User: The target is a ubiquitin-like domain-containing protein from the nightshade family, possibly just one domain of it, and the binder is an antibody Fv.

Target: MAGGPRIRIKVESPTSKFYTEVRGNSTVKELMKIIIKVWGDEYMSVYHKSTKMKSDQPLSAYHIKDGSIVKIKIFAEPPDEPPQRPTWTRQPLASGHST

Starting design: VH: QVQLQQSAAELARPGASVKMSCKASGYTFYYYSLHWVKQRPGQGLEWIGYILPAYDMIEYNQNFKDKTTLTADKSSSTAYMQLNSLTSEDSAVYYCARSGSDPPFDYWGQGTLVTVSA VL: DIVLTQSPASLAVSLGQRATISCRASESVLHPGINRLNWFQQTPGQPPKLLIYGASNLASGVPARFSGSGSGTDFSLNIHPMEEDDTAMYFCQQYVFMKITFGGGTKLEIK

The two are predicted to dock like this:
Amino acid sequence: MAGGPRIRIKVESPTSKFYTEVRGNSTVKELMKIIIKVWGDEYMSVYHKSTKMKSDQPLSAYHIKDGSIVKIKIFAEPPDEPPQRPTWTRQPLASGHST
Amino acid sequence: QVQLQQSAAELARPGASVKMSCKASGYTFYYYSLHWVKQRPGQGLEWIGYILPAYDMIEYNQNFKDKTTLTADKSSSTAYMQLNSLTSEDSAVYYCARSGSDPPFDYWGQGTLVTVSA
Amino acid sequence: DIVLTQSPASLAVSLGQRATISCRASESVLHPGINRLNWFQQTPGQPPKLLIYGASNLASGVPARFSGSGSGTDFSLNIHPMEEDDTAMYFCQQYVFMKITFGGGTKLEIK
């Protein structure tokens, strides 16, 4: 598990982008932690091409390699698979869509 | 209604430890970061760190890394902060605040006063 | 760490007049494409209250006489017209990379 090759990927939102390095054995959740540190705590889904990536899966399951682009969508409410319990509180930002 | 209810004031001796709580209600505790902020009397605000339960993330201001321990209990929607090896410089009000994507830092607890005296 | 310098440290303003508070960052807080700069009001014995987020967005329930402006490193909070309830401490805050710092505060009072 230690030592998957480090790869450089591009992370895109509708309005912004950045580059980061990850290991091939990193999980999608670990990439999401990097995104949170860069852009703040957002409700997000992450995609490679048209495929929505699941947070518990390795990046390699989605064929992420050097030069790959990961896109995010940001939501006013929690993602489709909330981690633990029913959401009963809406995100305060009612107008919803980031550009 | 979003509410952050903090535990009662603490009176402690130098060298002791205290553990305070911040109980969240009215929103999904799991999805928001919860930050801790120190304010000494008549002084400004110092950021201590945060927990983001959804990602099991804990981050500290380096100045507080050896002073504080942040934890959370997702089942009770409660965050905790422990202060160790207390000195008079730790006498302050400690706030918890939630932060999300928009707006950030929109709700704060009422504060917990810690008084450290011999 | 990004240092926030507020000025003035203290300000007295007549009822109905304009109060202007400055916050200068040691590095740009525009990242990436969002000014990560908030303004808070704090009255004695109370927690901080969010007034302005993202440099210029009015927080829910905050009167329109509060406004924020600026980008990058130079920011201002304006209060016009000044009212008695506006006597408080005001703090700017940045949250670039989730590493929060605050300005030193500005005490605002009625002249």

Where is the site?

Expert: It spans helical residues K29, M32, K33 and I36 to W39, the G40 to Y43 loop, strand residues S16 to F18, and P78. Numbering is sequential along each chain; binder residues carry VH or VL, and unmarked residues are the target's. Every structure and outcome here is a computer prediction, not an experimental measurement.

User: How does the candidate VH Y31→F + VH G100→T fare?

Expert: In CDR-H1, VH Y31 rests on Y43, P78 and P82, while VH G100 in CDR-H3 grazes D41. Computed binding holds about level. The pose shifts, the phenylalanine adds P79 to E81, and the threonine hydrogen-bonds to the D41 backbone. Extra contacts evidently need not help, and the start remains the running best.

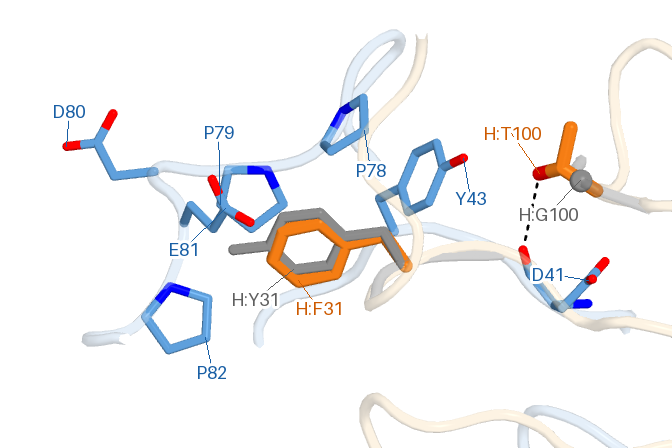
VH Y31→F + VH G100→T near D41, Y43 and P78 to P82, with old side chains gray, new ones orange and target residues blue. Here and below, any dashes link polar atoms that lie close in one sampled model; the text follows the consensus of the predictions, so the two can differ.

User: What about VH G26→Y + VH T28→S?

Expert: Neither CDR-H1 residue has a steady target contact. Predicted binding barely changes. The pose moves, but both replacements stay unengaged, which probably explains it.

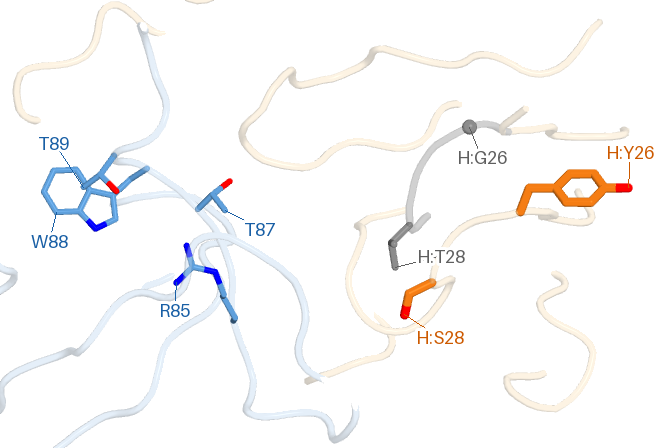
VH G26→Y + VH T28→S, with target R85, T87 and W88.

User: And VH T28→N + VH S99→N?

Expert: VH T28 is free, and VH S99 in CDR-H3 brushes D41. The candidate is predicted to bind about as well as the start. In a shifted pose, VH N28 meets P78 and VH N99 hydrogen-bonds to D41, without evident benefit.

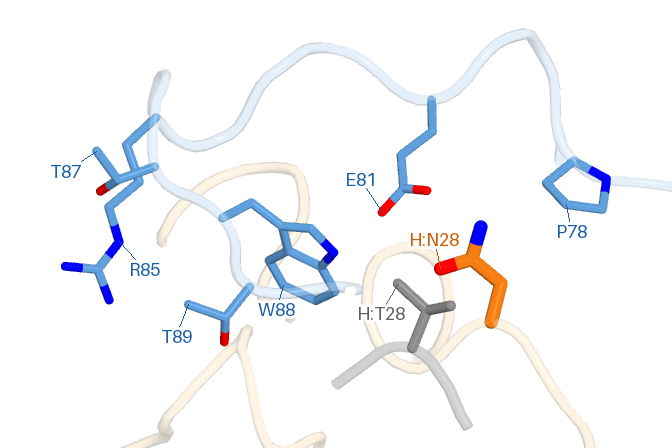
VH T28→N, with target P78, E81 and R85.

User: What does VH D102→F + VL G33→S do?

Expert: VH D102 in CDR-H3 has no lasting partner, and VL G33 in CDR-L1 just reaches S16. Computed binding stays put. The pose shifts, the ring skims E42 and the serine hydrogen-bonds to T15, perhaps too peripheral to matter.

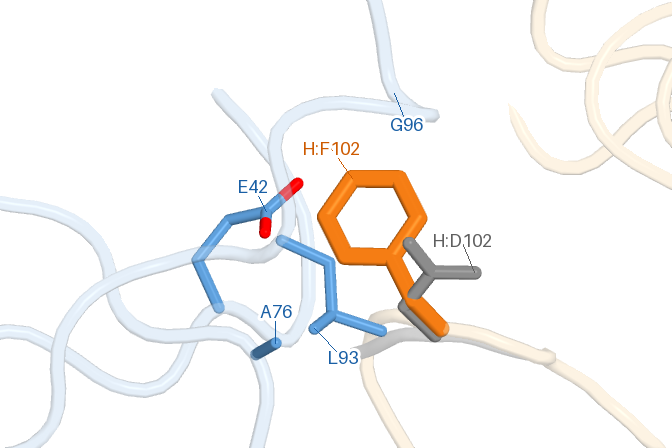
VH D102→F, with target E42, A76 and L93.

User: How about VH Y32→R + VL F97→L?

Expert: VH Y32 in CDR-H1 lies against Y43, and VL F97 in CDR-L3 against V38. Computed binding goes up, making this the running best. As the pose adjusts, the arginine adds a hydrogen bond to Y43 and the leucine keeps V38. A positive charge plausibly suits a loop bearing D41 and E42, though either mutation could be responsible.

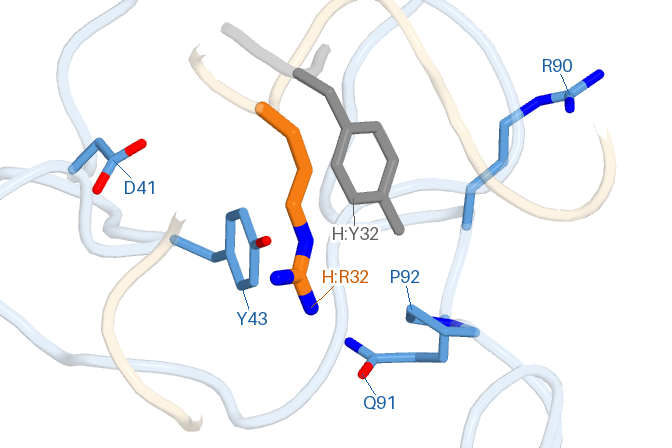
VH Y32→R, with target D41 and Y43.

User: From there, VH S99→Q + VL I34→M?

Expert: VH S99 lightly touches D41 and Y43; VL I34 in CDR-L1 holds nothing. The pair is predicted to boost binding and is carried forward. The glutamine packs against D41, while the methionine stays clear. VH R32 and VH S101 now hydrogen-bond to the D41 backbone, though the latter loses its packing on E42. Glutamine may offer reach that asparagine lacked, but the accompanying residues differ too.

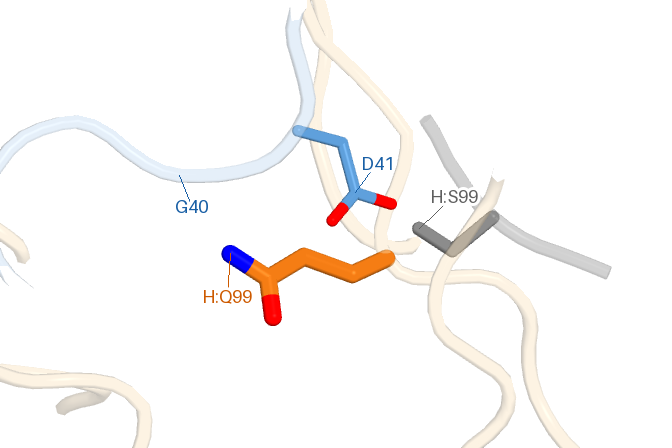
VH S99→Q, with target G40 and D41.

User: What happens with VH Y30→R + VH Y31→H?

Expert: VH Y30 leans on P83, and VH Y31 on Y43 and P78. There is no real change in computed binding. The arginine lets go of P83, which seems dispensable, and the histidine keeps both partners. Like phenylalanine earlier, another flat ring appears to serve.

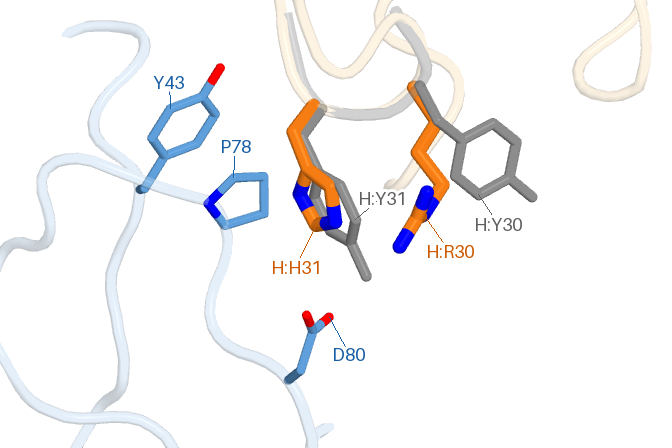
VH Y30→R + VH Y31→H, with target Y43, P78 and D80.

User: And VH R32→W + VL L97→S?

Expert: VH R32 bonds to the D41 backbone and lies along D41 and Y43; VL L97 covers K37 and V38. Computed binding goes down sharply. The pose shifts, and the tryptophan keeps the packing without the hydrogen bond. The small serine hardly reaches its partners, while VL P32 loses V38 and VL M98 trades K37 for G40. Both mutations probably cost something.

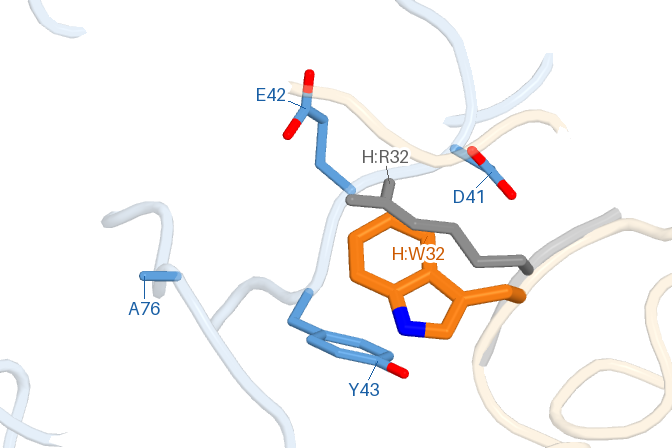
VH R32→W, with target D41, E42 and Y43.

User: What of VH L34→M + VL H31→L?

Expert: Neither residue, in CDR-H1 and CDR-L1 respectively, touches the target steadily. Computed binding goes up, and this becomes the running best. The methionine remains out of contact and the leucine only grazes V38. A nonpolar neighbor may suit that valine, but the contacts don't really explain the gain.

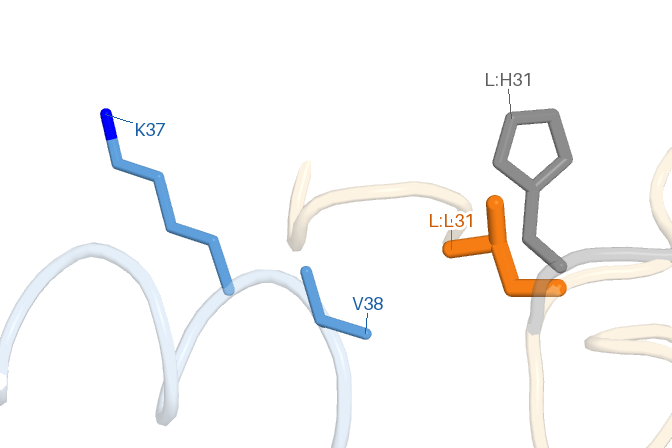
VL H31→L, with target K37 and V38.

User: How does VH D102→Q + VL N35→Q compare?

Expert: Both original residues, in CDR-H3 and CDR-L1, lack steady contacts. Predicted binding is much the same, presumably because neither glutamine finds a partner.

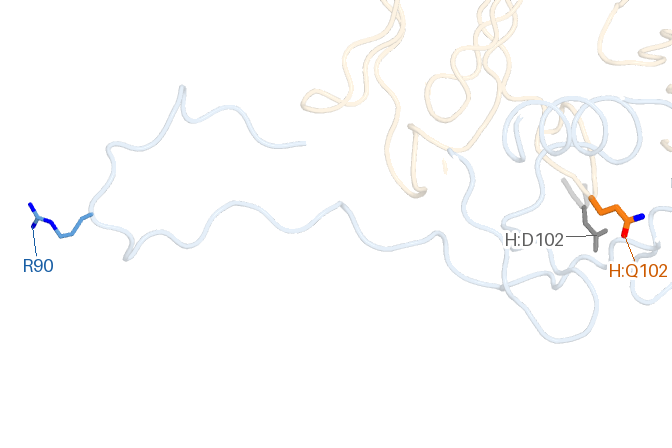
VH D102→Q, with target R90.

User: And VH L52→S + VL L31→V?

Expert: VH L52 in CDR-H2 sits against I36, and VL L31 brushes V38. These mutations are predicted to diminish binding. The valine packs on V38, but the serine loses I36, as does VH M57, and VL P32 slips off V38. Uncovering the hydrophobic I36 is a likely cause.

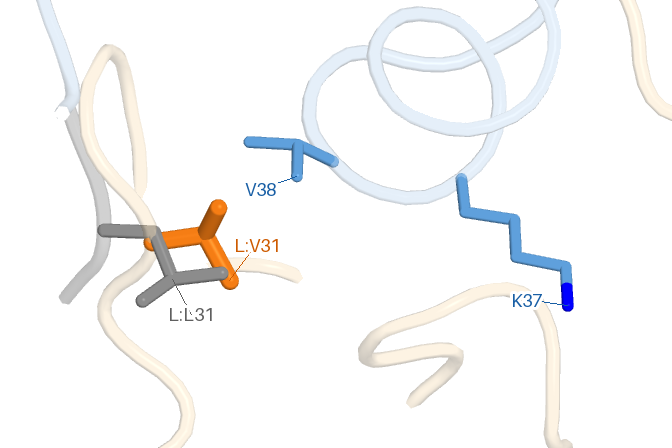
VL L31→V, with target K37 and V38.

User: What does VH R32→I + VH M57→W give?

Expert: VH R32 holds the D41 backbone, and VH M57 in CDR-H2 stretches across K33, I36 and K37. Computed binding goes down steeply. The isoleucine touches D41 and Y43 but has no side-chain donor. The tryptophan misses K37, and in the shifted pose VH D56 loses its salt bridge to K29. A rigid ring may follow the helix less well than flexible methionine, adding to the lost hydrogen bond.

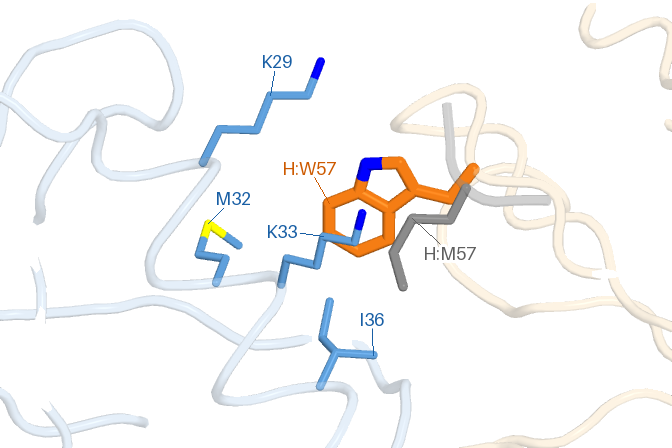
VH M57→W, with target K29, M32, K33 and I36.

User: How about VH F105→L + VL R36→L?

Expert: VH F105 in CDR-H3 makes no steady contact, whereas VL R36 in CDR-L1 hydrogen-bonds to the V38 backbone. The pair is predicted to diminish binding greatly, and no reliable pose emerges. Leucine cannot supply that bond, though the phenylalanine might also be supporting its own loop.

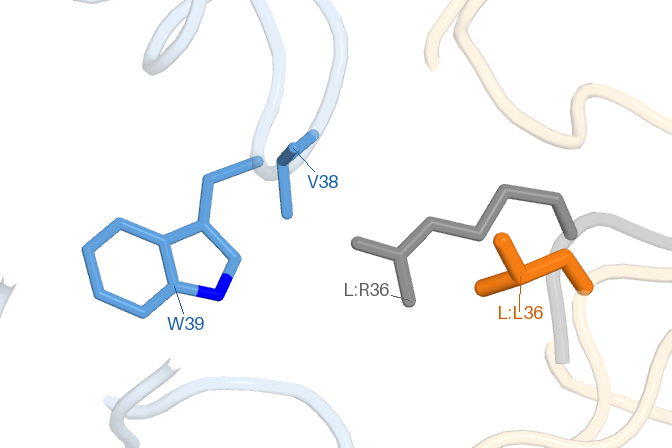
VL R36→L laid onto the earlier pose, with target V38 and W39.

User: And VH T28→Y + VL L97→K?

Expert: VH T28 now skims Y43 and P78, and VL L97 covers K37 and V38. Computed binding is essentially unmoved. The tyrosine spreads over Y43, E77, P78 and Q84 and hydrogen-bonds to E77, while the lysine keeps only K37. A gain may offset a loss, or both may be minor.

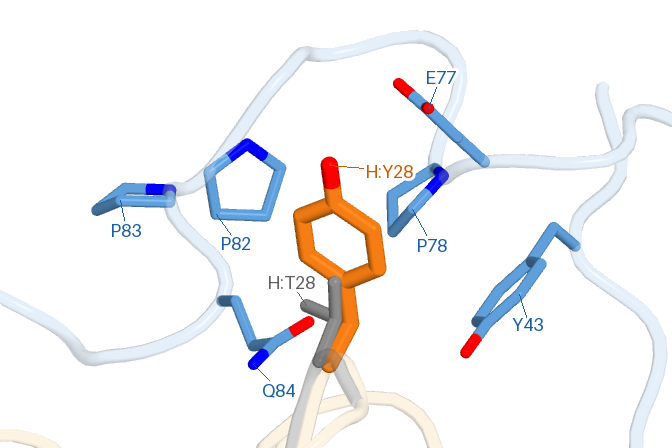
VH T28→Y, with target Y43, E77, P78 and Q84.

User: What comes of VH Y50→P + VH M57→R?

Expert: In CDR-H2, VH Y50 grazes K37 and VH M57 spans K33, I36 and K37. Computed binding goes down a long way, leaving no dependable pose. Arginine would face like-charged lysines, and proline could distort the binder's backbone; either might suffice.

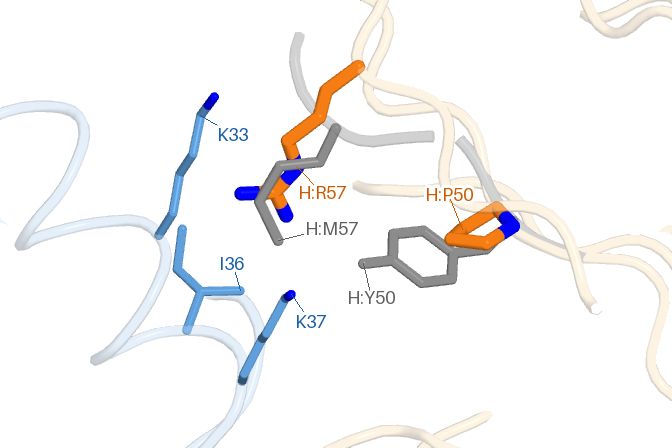
VH Y50→P + VH M57→R laid onto the earlier pose, with target K33, I36 and K37.

User: What about VH Y55→E + VL L97→Y?

Expert: VH Y55 in CDR-H2 nestles among K29, M32, K33 and I36, and VL L97 meets K37 and V38. A large fall in binding is predicted, with the placement left uncertain. Glutamate might seem to suit the lysines, but it probably cannot replace a ring over M32 and I36. The new tyrosine could also contribute.

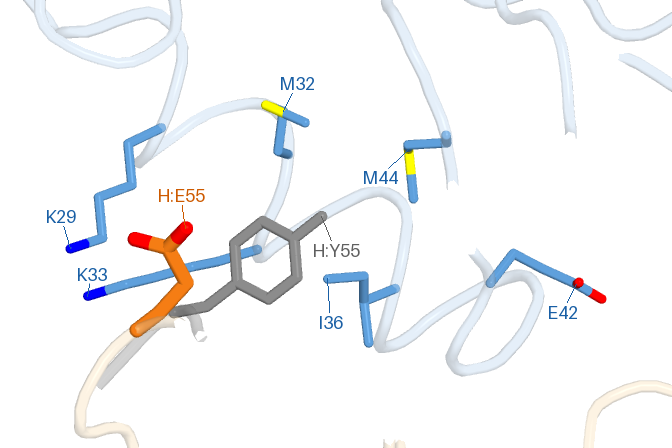
VH Y55→E laid onto the earlier pose, with target K29, M32, K33 and I36.

User: And VH Y55→Q + VL N57→H?

Expert: VH Y55 has that same seat on the helix, while VL N57 in CDR-L2 is out of contact. Computed binding goes down heavily. The pose shifts, the glutamine barely reaches M32 and M44, and the histidine touches nothing steadily. Together with the glutamate result, this points to the missing ring rather than to charge.

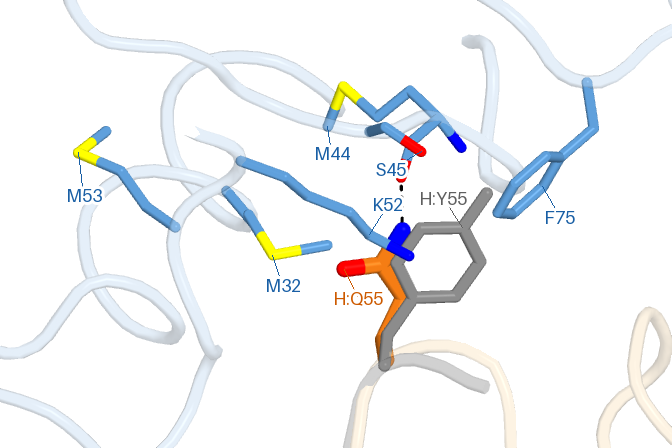
VH Y55→Q, with target M32 and M44.

User: How does VH R32→Y + VH D102→E fare?

Expert: VH R32 bonds to the D41 backbone, and VH D102 has no partner. This candidate is predicted to diminish binding. The restored tyrosine packs on D41 and Y43 without that bond, the glutamate stays free, and VH M57 loses I36. Since earlier candidates tolerate changes at VH 102, losing the arginine is the likelier cause.

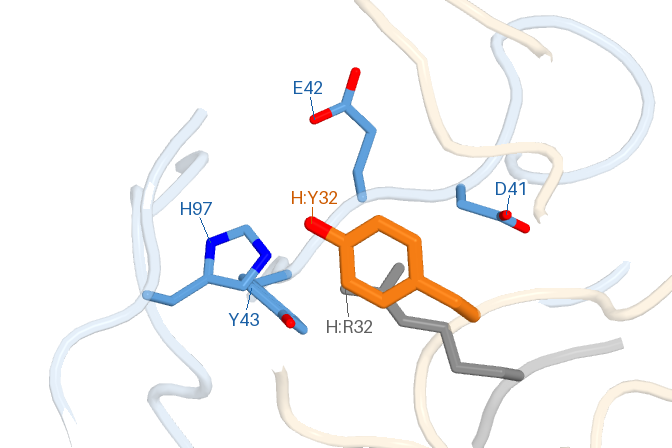
VH R32→Y, with target D41, E42 and Y43.

User: Which design is best overall, and what does this target want?

Expert: The best carries VH Y32→R + VH L34→M + VH S99→Q + VL H31→L + VL I34→M + VL F97→L. Its computed binding is far above the start's, with moderate confidence in the interface.

Final design: VH: QVQLQQSAAELARPGASVKMSCKASGYTFYYRSMHWVKQRPGQGLEWIGYILPAYDMIEYNQNFKDKTTLTADKSSSTAYMQLNSLTSEDSAVYYCARQGSDPPFDYWGQGTLVTVSA VL: DIVLTQSPASLAVSLGQRATISCRASESVLLPGMNRLNWFQQTPGQPPKLLIYGASNLASGVPARFSGSGSGTDFSLNIHPMEEDDTAMYFCQQYVLMKITFGGGTKLEIK

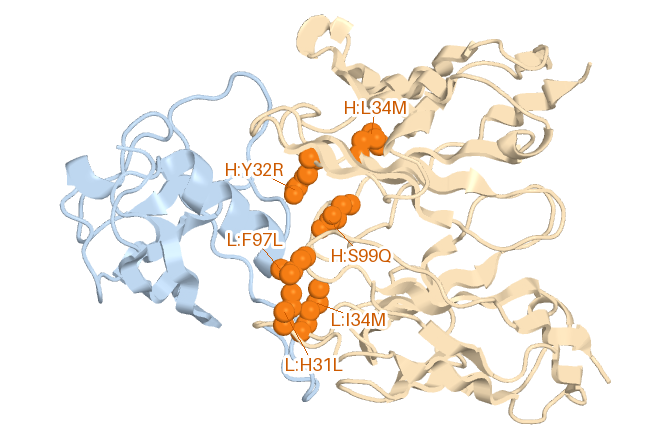
The whole final complex, with the target pale blue, the binder pale orange and side chains that differ from the start as orange spheres.

Mutations come in pairs, so individual roles remain inferences. On the helix, the predictions favor an aromatic ring at VH 55 and nonpolar leucine and methionine at VH 52 and VH 57 around I36, flanked by acidic VH D56 and VH E59 pairing with K29 and K37.

Around D41 they favor hydrogen-bond donors: VH R32, VH S33 and the VH G100 backbone, with VH Q99 packed alongside. Near V38 they favor VL R36 bonding to the backbone, VL P32 packing close, and a sizeable side chain such as leucine at VL 97.

They disfavor replacing either arginine, small polar residues at VH 52 or VL 97, glutamate or glutamine at VH 55, and bulk or positive charge at VH 57. Extra contacts around P78 bring no clear predicted gain.